Designing a minibinder against a DUF4178 domain-containing protein

A binder for this site has to fit helices against a surface of strands and loops where aromatic rings, charged side chains and backbone polar groups lie close together. Covering a ring is generally favorable, but covering a polar group strips away its water, a cost that needs repaying with a new partner. The chemical problem is to do both with one rigid fold.

The target is a DUF4178 domain-containing protein from a Cloacimonadota bacterium: MLMPLRVGNFWIYGAGFTDDESNLFDGFKIEITGKLEIQYNETEKEVFVFRLSELQGEEWSFLQNVWFNYEDNGLYLYYYNPNTPYEILRVMIHRNPMEIGDEWQSVMNEEASCTENEIEITTNAGMFDCYEITSSNGKGYFCPEVGFVKGLFYIAFWHVINTSLIEYGTTD

The starting design is a 65-residue minibinder that meets it with two helices: MTLEEMRKEVIKNAREARKILEELLDYAGGDHEALTKIEYEVQMVNYNMYQTVKIIDALIKKEKQ

The predicted pose of the binder on its target:
Amino acid sequence: MLMPLRVGNFWIYGAGFTDDESNLFDGFKIEITGKLEIQYNETEKEVFVFRLSELQGEEWSFLQNVWFNYEDNGLYLYYYNPNTPYEILRVMIHRNPMEIGDEWQSVMNEEASCTENEIEITTNAGMFDCYEITSSNGKGYFCPEVGFVKGLFYIAFWHVINTSLIEYGTTD
Amino acid sequence: MTLEEMRKEVIKNAREARKILEELLDYAGGDHEALTKIEYEVQMVNYNMYQTVKIIDALIKKEKQ
């Protein structure tokens, strides 16, 4: 599994950029705070709650909660449709297992693919051997049992963040 | 107010709204209907902030051309 899902896991990232590289926040944090049940297409789904925070100056402040879990073929994000109040949408973030050449429909109907599987990525948190996910907006890097490491990640704001890992804590 | 100042103010206002909405989540407690509505409103604050920042950034680029 690329992203280890366990309550108490956290990831801290540096300044985030929009698709035009404008600085939106000074840092970004993901914390897995719990599990809950949601209704999706009249089916009850167990999900992990990801509490997202942004850094502005010296203060972390709440951004939003998002919902993730692994299903048979990948890691899925559950989020609200901005055009239909309270409707929950589901999108695959990455395949699981992941192989070079794998393709899937990602956020906003973007086609995503796995283009590399052992690419070395250096960050302030260390060096990681990553899978590379490519879409029309750019590339994102995930390290097995670490999670998202660098580049573009479809997690908040119906858009990508473009950032790099500073610190993380995973237990097991 | 300059475009740069408007950008900062939009981000600041969204942050203040989210602080209130997070507190409101605590009030909802186990009320599933209320939680669902509040989480949706949090997402819409962020969505609208991002769309507004994109517009401002496009206008800033035009001023520099």

All structures and outcomes here are computed predictions, and none comes from an experiment. Each candidate is an edit of the baseline, meaning the best design so far, and is compared with it.

1. The edit K19→M replaces a lysine on the binder's first helix that only grazes target E59 and S61. The candidate ranks about level with the baseline and is set aside. Methionine finds no lasting partner. Elsewhere, binder R15 loses its contacts with target E54 and Q56, while binder N46 gains one with target W158. The lysine's charge probably contributes little from this marginal position.

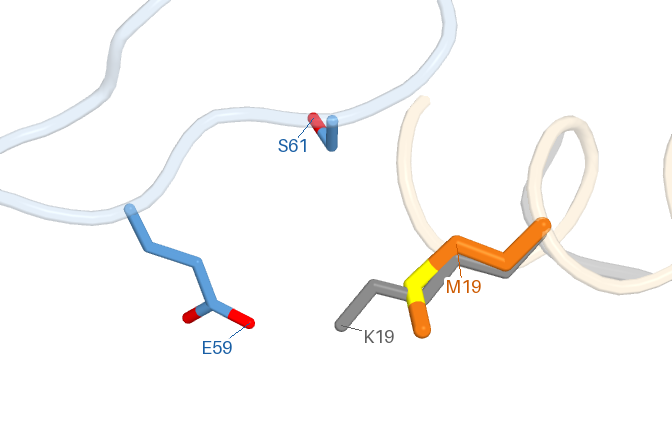
The K19→M edit, with the old side chain in gray, the new one in orange, and target E59 and S61 in blue. These views use one predicted model apiece and draw its polar contacts as dashes; the text follows the consensus of the predictions, so the two can differ.

2. On the second helix, Y50→Q removes a ring that rests against target T18 and H159. Predicted binding is essentially unchanged, so tyrosine stays. Glutamine hydrogen-bonds to target D19 and to the backbone of target W158, against which it also packs. Binder R7 gains a hydrogen bond to the backbone of target S22, but binder R15 and R18 lose their salt bridges with target E54. The gains and losses may roughly cancel.

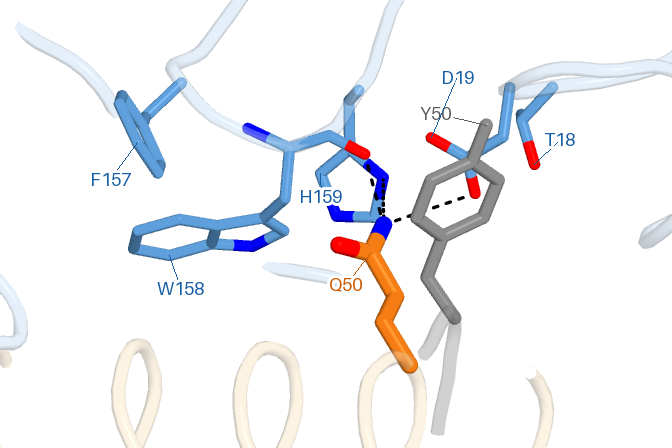
The Y50→Q edit beside target T18, D19, W158 and H159.

3. Binder L25, on the first helix, lies against target F62, and L25→F makes it aromatic. By the score, the candidate is neither superior nor inferior, and leucine is retained. Phenylalanine touches the same target ring and gains no other partner, which suggests that leucine already supplies the useful nonpolar contact.

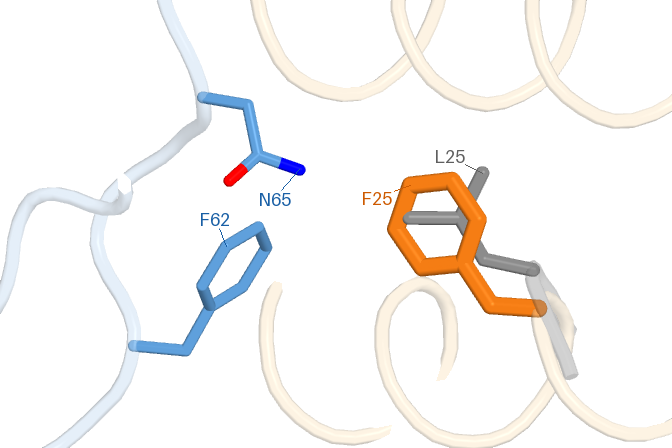
The L25→F edit with target F62 and N65.

4. The edit E22→I puts a branched hydrocarbon in place of a first-helix glutamate that forms a salt bridge with target R51 and leans on target F62. Predicted affinity falls, and the baseline keeps glutamate. Isoleucine still touches the ring but cannot pair with the arginine. The lost salt bridge is the likely cause, since nonpolar contact survives the edit.

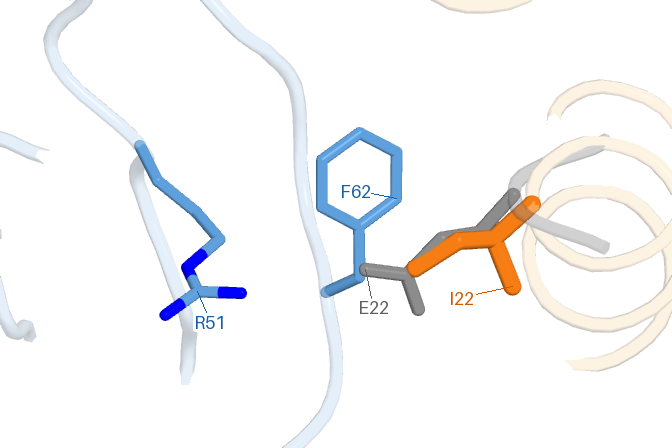
The E22→I edit with target R51 and F62.

5. In the second helix, K37→M alters a lysine that lies against target Y86. The modelled interface holds steady, and the edit is not carried forward. Methionine meets the same tyrosine. Lysine has a long hydrocarbon stem beneath its charged tip, and that stem is probably what this contact uses.

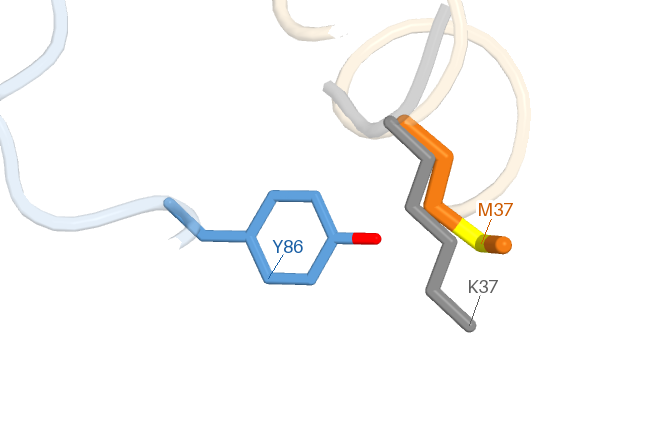
The K37→M edit next to target Y86.

6. The edit Q43→A cuts back a second-helix glutamine that touches target Q64, Y80 and W158 and hydrogen-bonds to the Y80 backbone. The ranking hardly moves, leaving the baseline in place. Alanine retains only the packing against target Y80. Binder N46 picks up contact with target W158, and binder Y50 loses target H159. Either the glutamine contributes less than its contacts suggest, or its neighbor compensates.

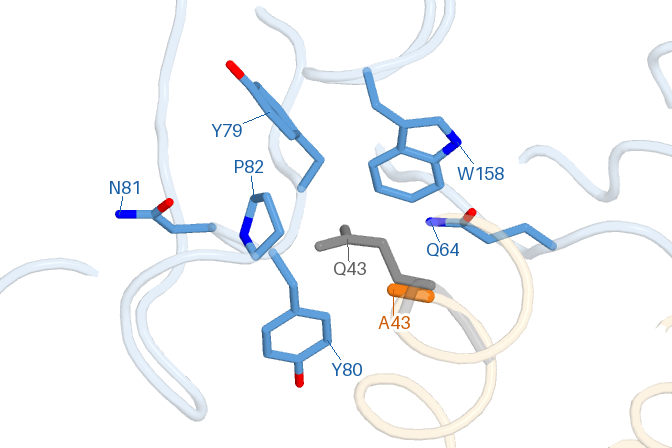
The Q43→A edit among target Q64, Y80, P82 and W158.

7. Binder N46, on the second helix, rests against target L63 and hydrogen-bonds both to that residue's backbone and to target Q64. The edit N46→I substitutes a nonpolar side chain of similar size. Predicted binding is far weaker, and asparagine stays. Isoleucine touches target Q64 but makes neither hydrogen bond. Other contacts rearrange too: binder R18 loses its salt bridge with target E54 and shifts its hydrogen bond from the backbone of target F62 to that of L63, while binder D26 and L35 reach target R51 and L36, respectively. A plausible reading is that the amide both satisfies polar groups on the target strand and holds the helices in register.

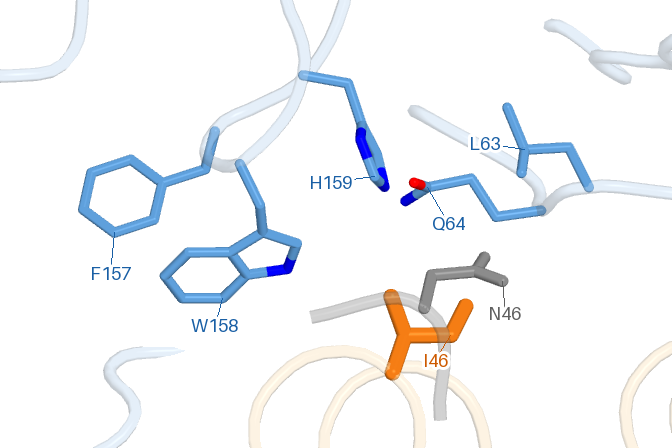
The N46→I edit with target L63, Q64 and W158.

8. The edit Q43→N shortens by one carbon the binder glutamine that contacts target Q64, Y80 and W158. This candidate ranks alongside the baseline and is not adopted. Asparagine hydrogen-bonds to target Q64 in place of the Y80 backbone, and it sits against target Y80 and F157. Since alanine is also tolerated, the position seems to need no particular hydrogen bond.

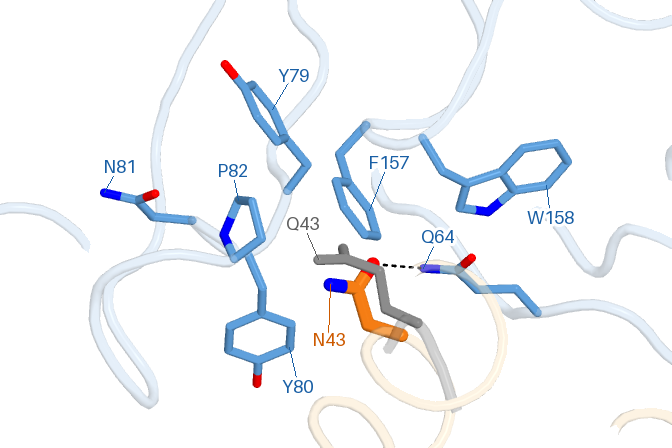
The Q43→N edit among target Q64, Y80, F157 and W158.

9. With K19→R, the first-helix lysine that brushes target E59 and S61 becomes another positively charged residue. Predicted affinity stays about the same, and so lysine remains. Arginine forms no persistent contact. Together with the methionine result, this suggests that the position is poorly placed to engage the target, with or without a charge.

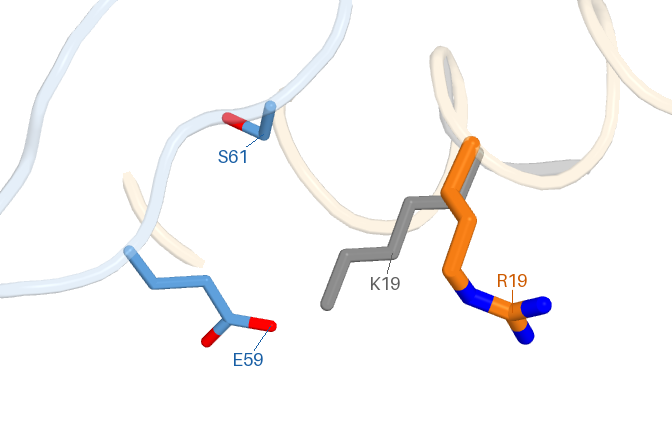
The K19→R edit near target E59 and S61.

10. The edit I11→Y enlarges a first-helix residue in only glancing contact with target L24 and Q56. The score does not separate the candidate from the baseline, which stands. Tyrosine hydrogen-bonds to the backbone of target L24, while binder R15 loses its hold on target E54 and Q56. The new bond may offset that loss, or both may matter little.

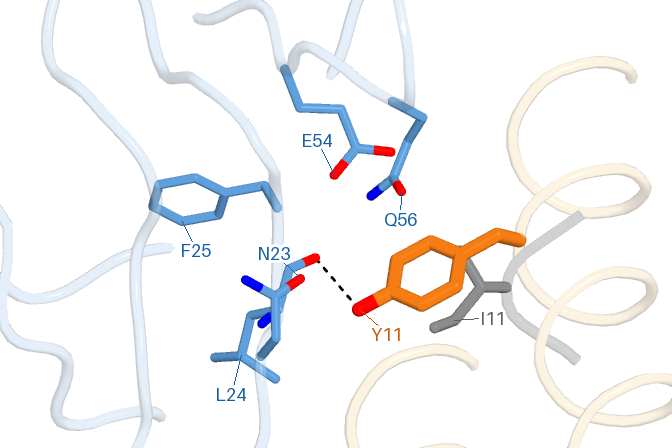
The I11→Y edit with target L24, E54 and Q56.

11. The edit E22→D shortens the binder glutamate that pairs with target R51 and touches target F62, preserving its charge. The modelled interface improves, and this candidate becomes the baseline. Aspartate keeps both interactions, while binder N46 shifts its packing from target L63 to W158. These contacts do not clearly explain the gain. One possibility is that a shorter side chain gives up less freedom of motion in forming the same salt bridge.

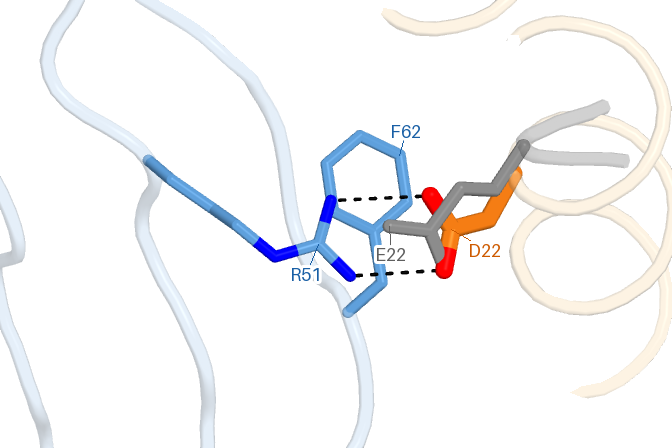
The E22→D edit with target R51 and F62.

12. On the second helix, H32→R replaces a histidine that just reaches target E37. Predicted binding is comparable to that of the baseline, and histidine is kept. Arginine hydrogen-bonds to the backbone of target E37 without forming a salt bridge to its side chain. Such a bond may be worth little more than the bonds to water that it replaces.

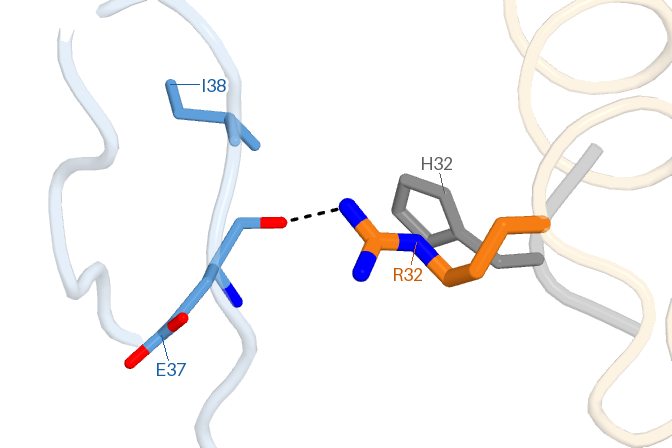
The H32→R edit beside target E37 and I38.

13. Binder T36, on the second helix, hydrogen-bonds through its own backbone to target Y80, and T36→S removes its methyl group. There is no appreciable change in rank, so threonine stays. Serine preserves the bond, as expected for a main-chain interaction. The methyl group apparently adds little.

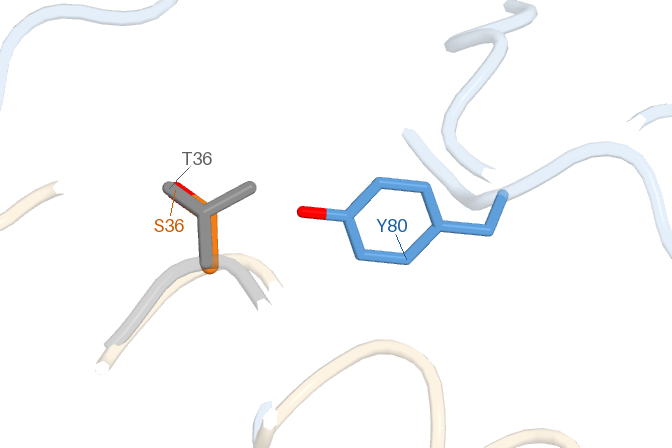
The T36→S edit next to target Y80.

14. The edit D22→Q exchanges the binder aspartate that engages target R51 and F62 for a neutral amide. The candidate is inferior by the score, and aspartate is carried forward. Glutamine keeps the ring contact but loses the salt bridge. Both neutral residues tried here, one polar and one nonpolar, fall behind an acidic baseline, so negative charge is probably what this position needs.

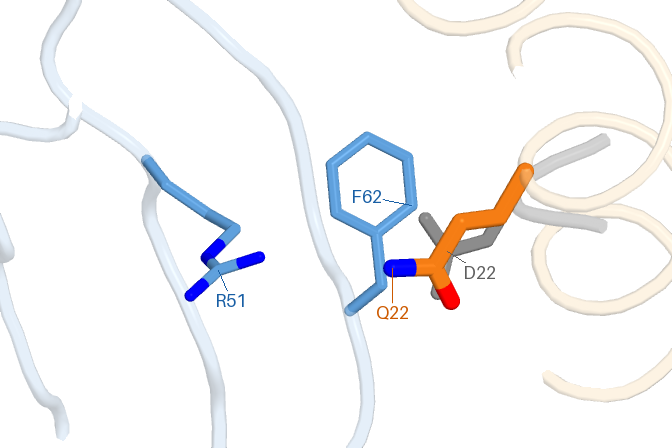
The D22→Q edit with target R51 and F62.

15. The edit E39→Q neutralizes a second-helix glutamate that hydrogen-bonds to target N65 and lies against both it and target W67. Predicted affinity neither rises nor falls appreciably, and the baseline is unchanged. Glutamine bonds to the backbone of target N65, keeps the packing and adds contact with target Y80. Nearby, binder T36 gains target W67 and binder Q43 loses target Q64. Unlike the acid at binder position 22, this one has no salt bridge to lose, which may be why its charge is dispensable.

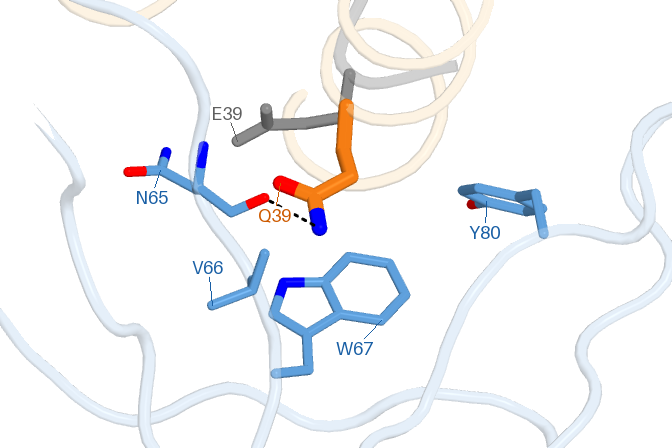
The E39→Q edit among target N65, W67 and Y80.

16. Binder E41, on the second helix, only skims target Y86, and E41→N makes it shorter and neutral. The candidate ranks about the same and is not kept. Asparagine has no stable contact with the target, so the position probably lies outside the working interface.

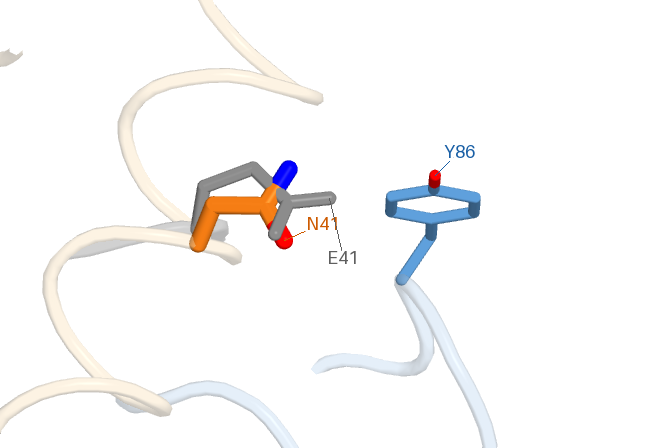
The E41→N edit near target Y86.

17. The edit T36→M places a long, flexible, nonpolar side chain where the binder's threonine offers only its backbone hydrogen bond to target Y80. Predicted binding is stronger, and the candidate becomes the baseline. Methionine keeps that bond and settles against target L36, I38 and W67, while binder L35 also comes to touch target L36. Binder Q43 and Y47 lose contact with target Q64 and F157, respectively. Covering the hydrophobic patch likely outweighs those losses, and it would explain why threonine and serine, both too short to fill it, behave alike.

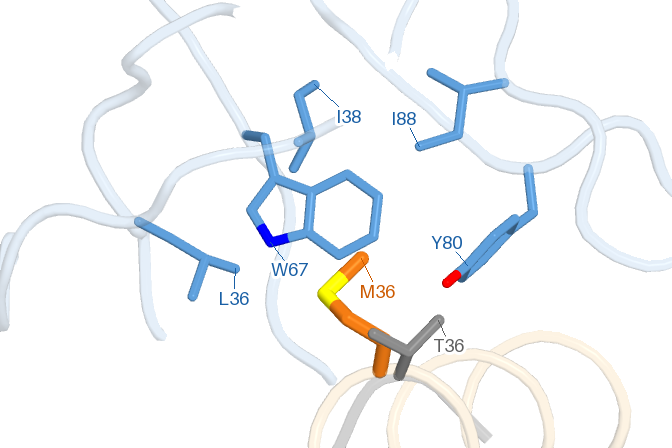
The T36→M edit among target L36, I38, W67 and Y80.

18. On the first helix, R15→V removes an arginine that forms a salt bridge with target E54 and lies along target Q56 and S61. The modelled interface is about as good as before, and the baseline keeps arginine. Valine makes only faint contact with target S61. This salt bridge appears expendable, in keeping with the earlier candidates that lose it without dropping in rank.

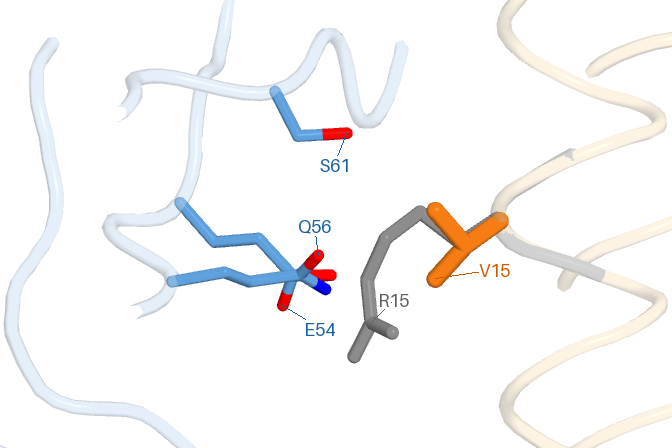
The R15→V edit with target E54, Q56 and S61.

The best design overall carries E22→D/T36→M, ranks higher than the start and has a confidently predicted interface: MTLEEMRKEVIKNAREARKILDELLDYAGGDHEALMKIEYEVQMVNYNMYQTVKIIDALIKKEKQ

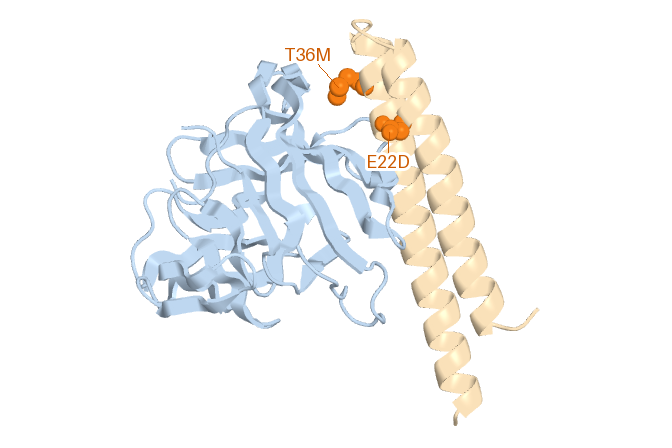
The final complex, with the target in pale blue, the binder in pale orange and the side chains changed by E22→D/T36→M as orange spheres.

For this target, the predictions favor an acid at binder position 22 to pair with target R51, with aspartate ahead of glutamate. They favor a long nonpolar side chain, here methionine, at binder position 36 to cover target L36, I38 and W67. At binder position 46 they favor keeping asparagine, which hydrogen-bonds to target Q64 and the L63 backbone, although isoleucine is the only alternative tried. Binder R18, Y40, V42, M44 and Y47 also line the modelled interface, but no edit tests their importance.

The changes to avoid are a neutral residue at binder position 22 and, above all, a branched hydrocarbon at 46. Binder positions 11, 15, 19, 25, 32, 37, 39, 41, 43 and 50 tolerate the substitutions tried without benefit, even where a new hydrogen bond appears. The predictions thus favor a binder that covers the hydrophobic patch while keeping partners for target R51 and the polar groups of target L63 and Q64.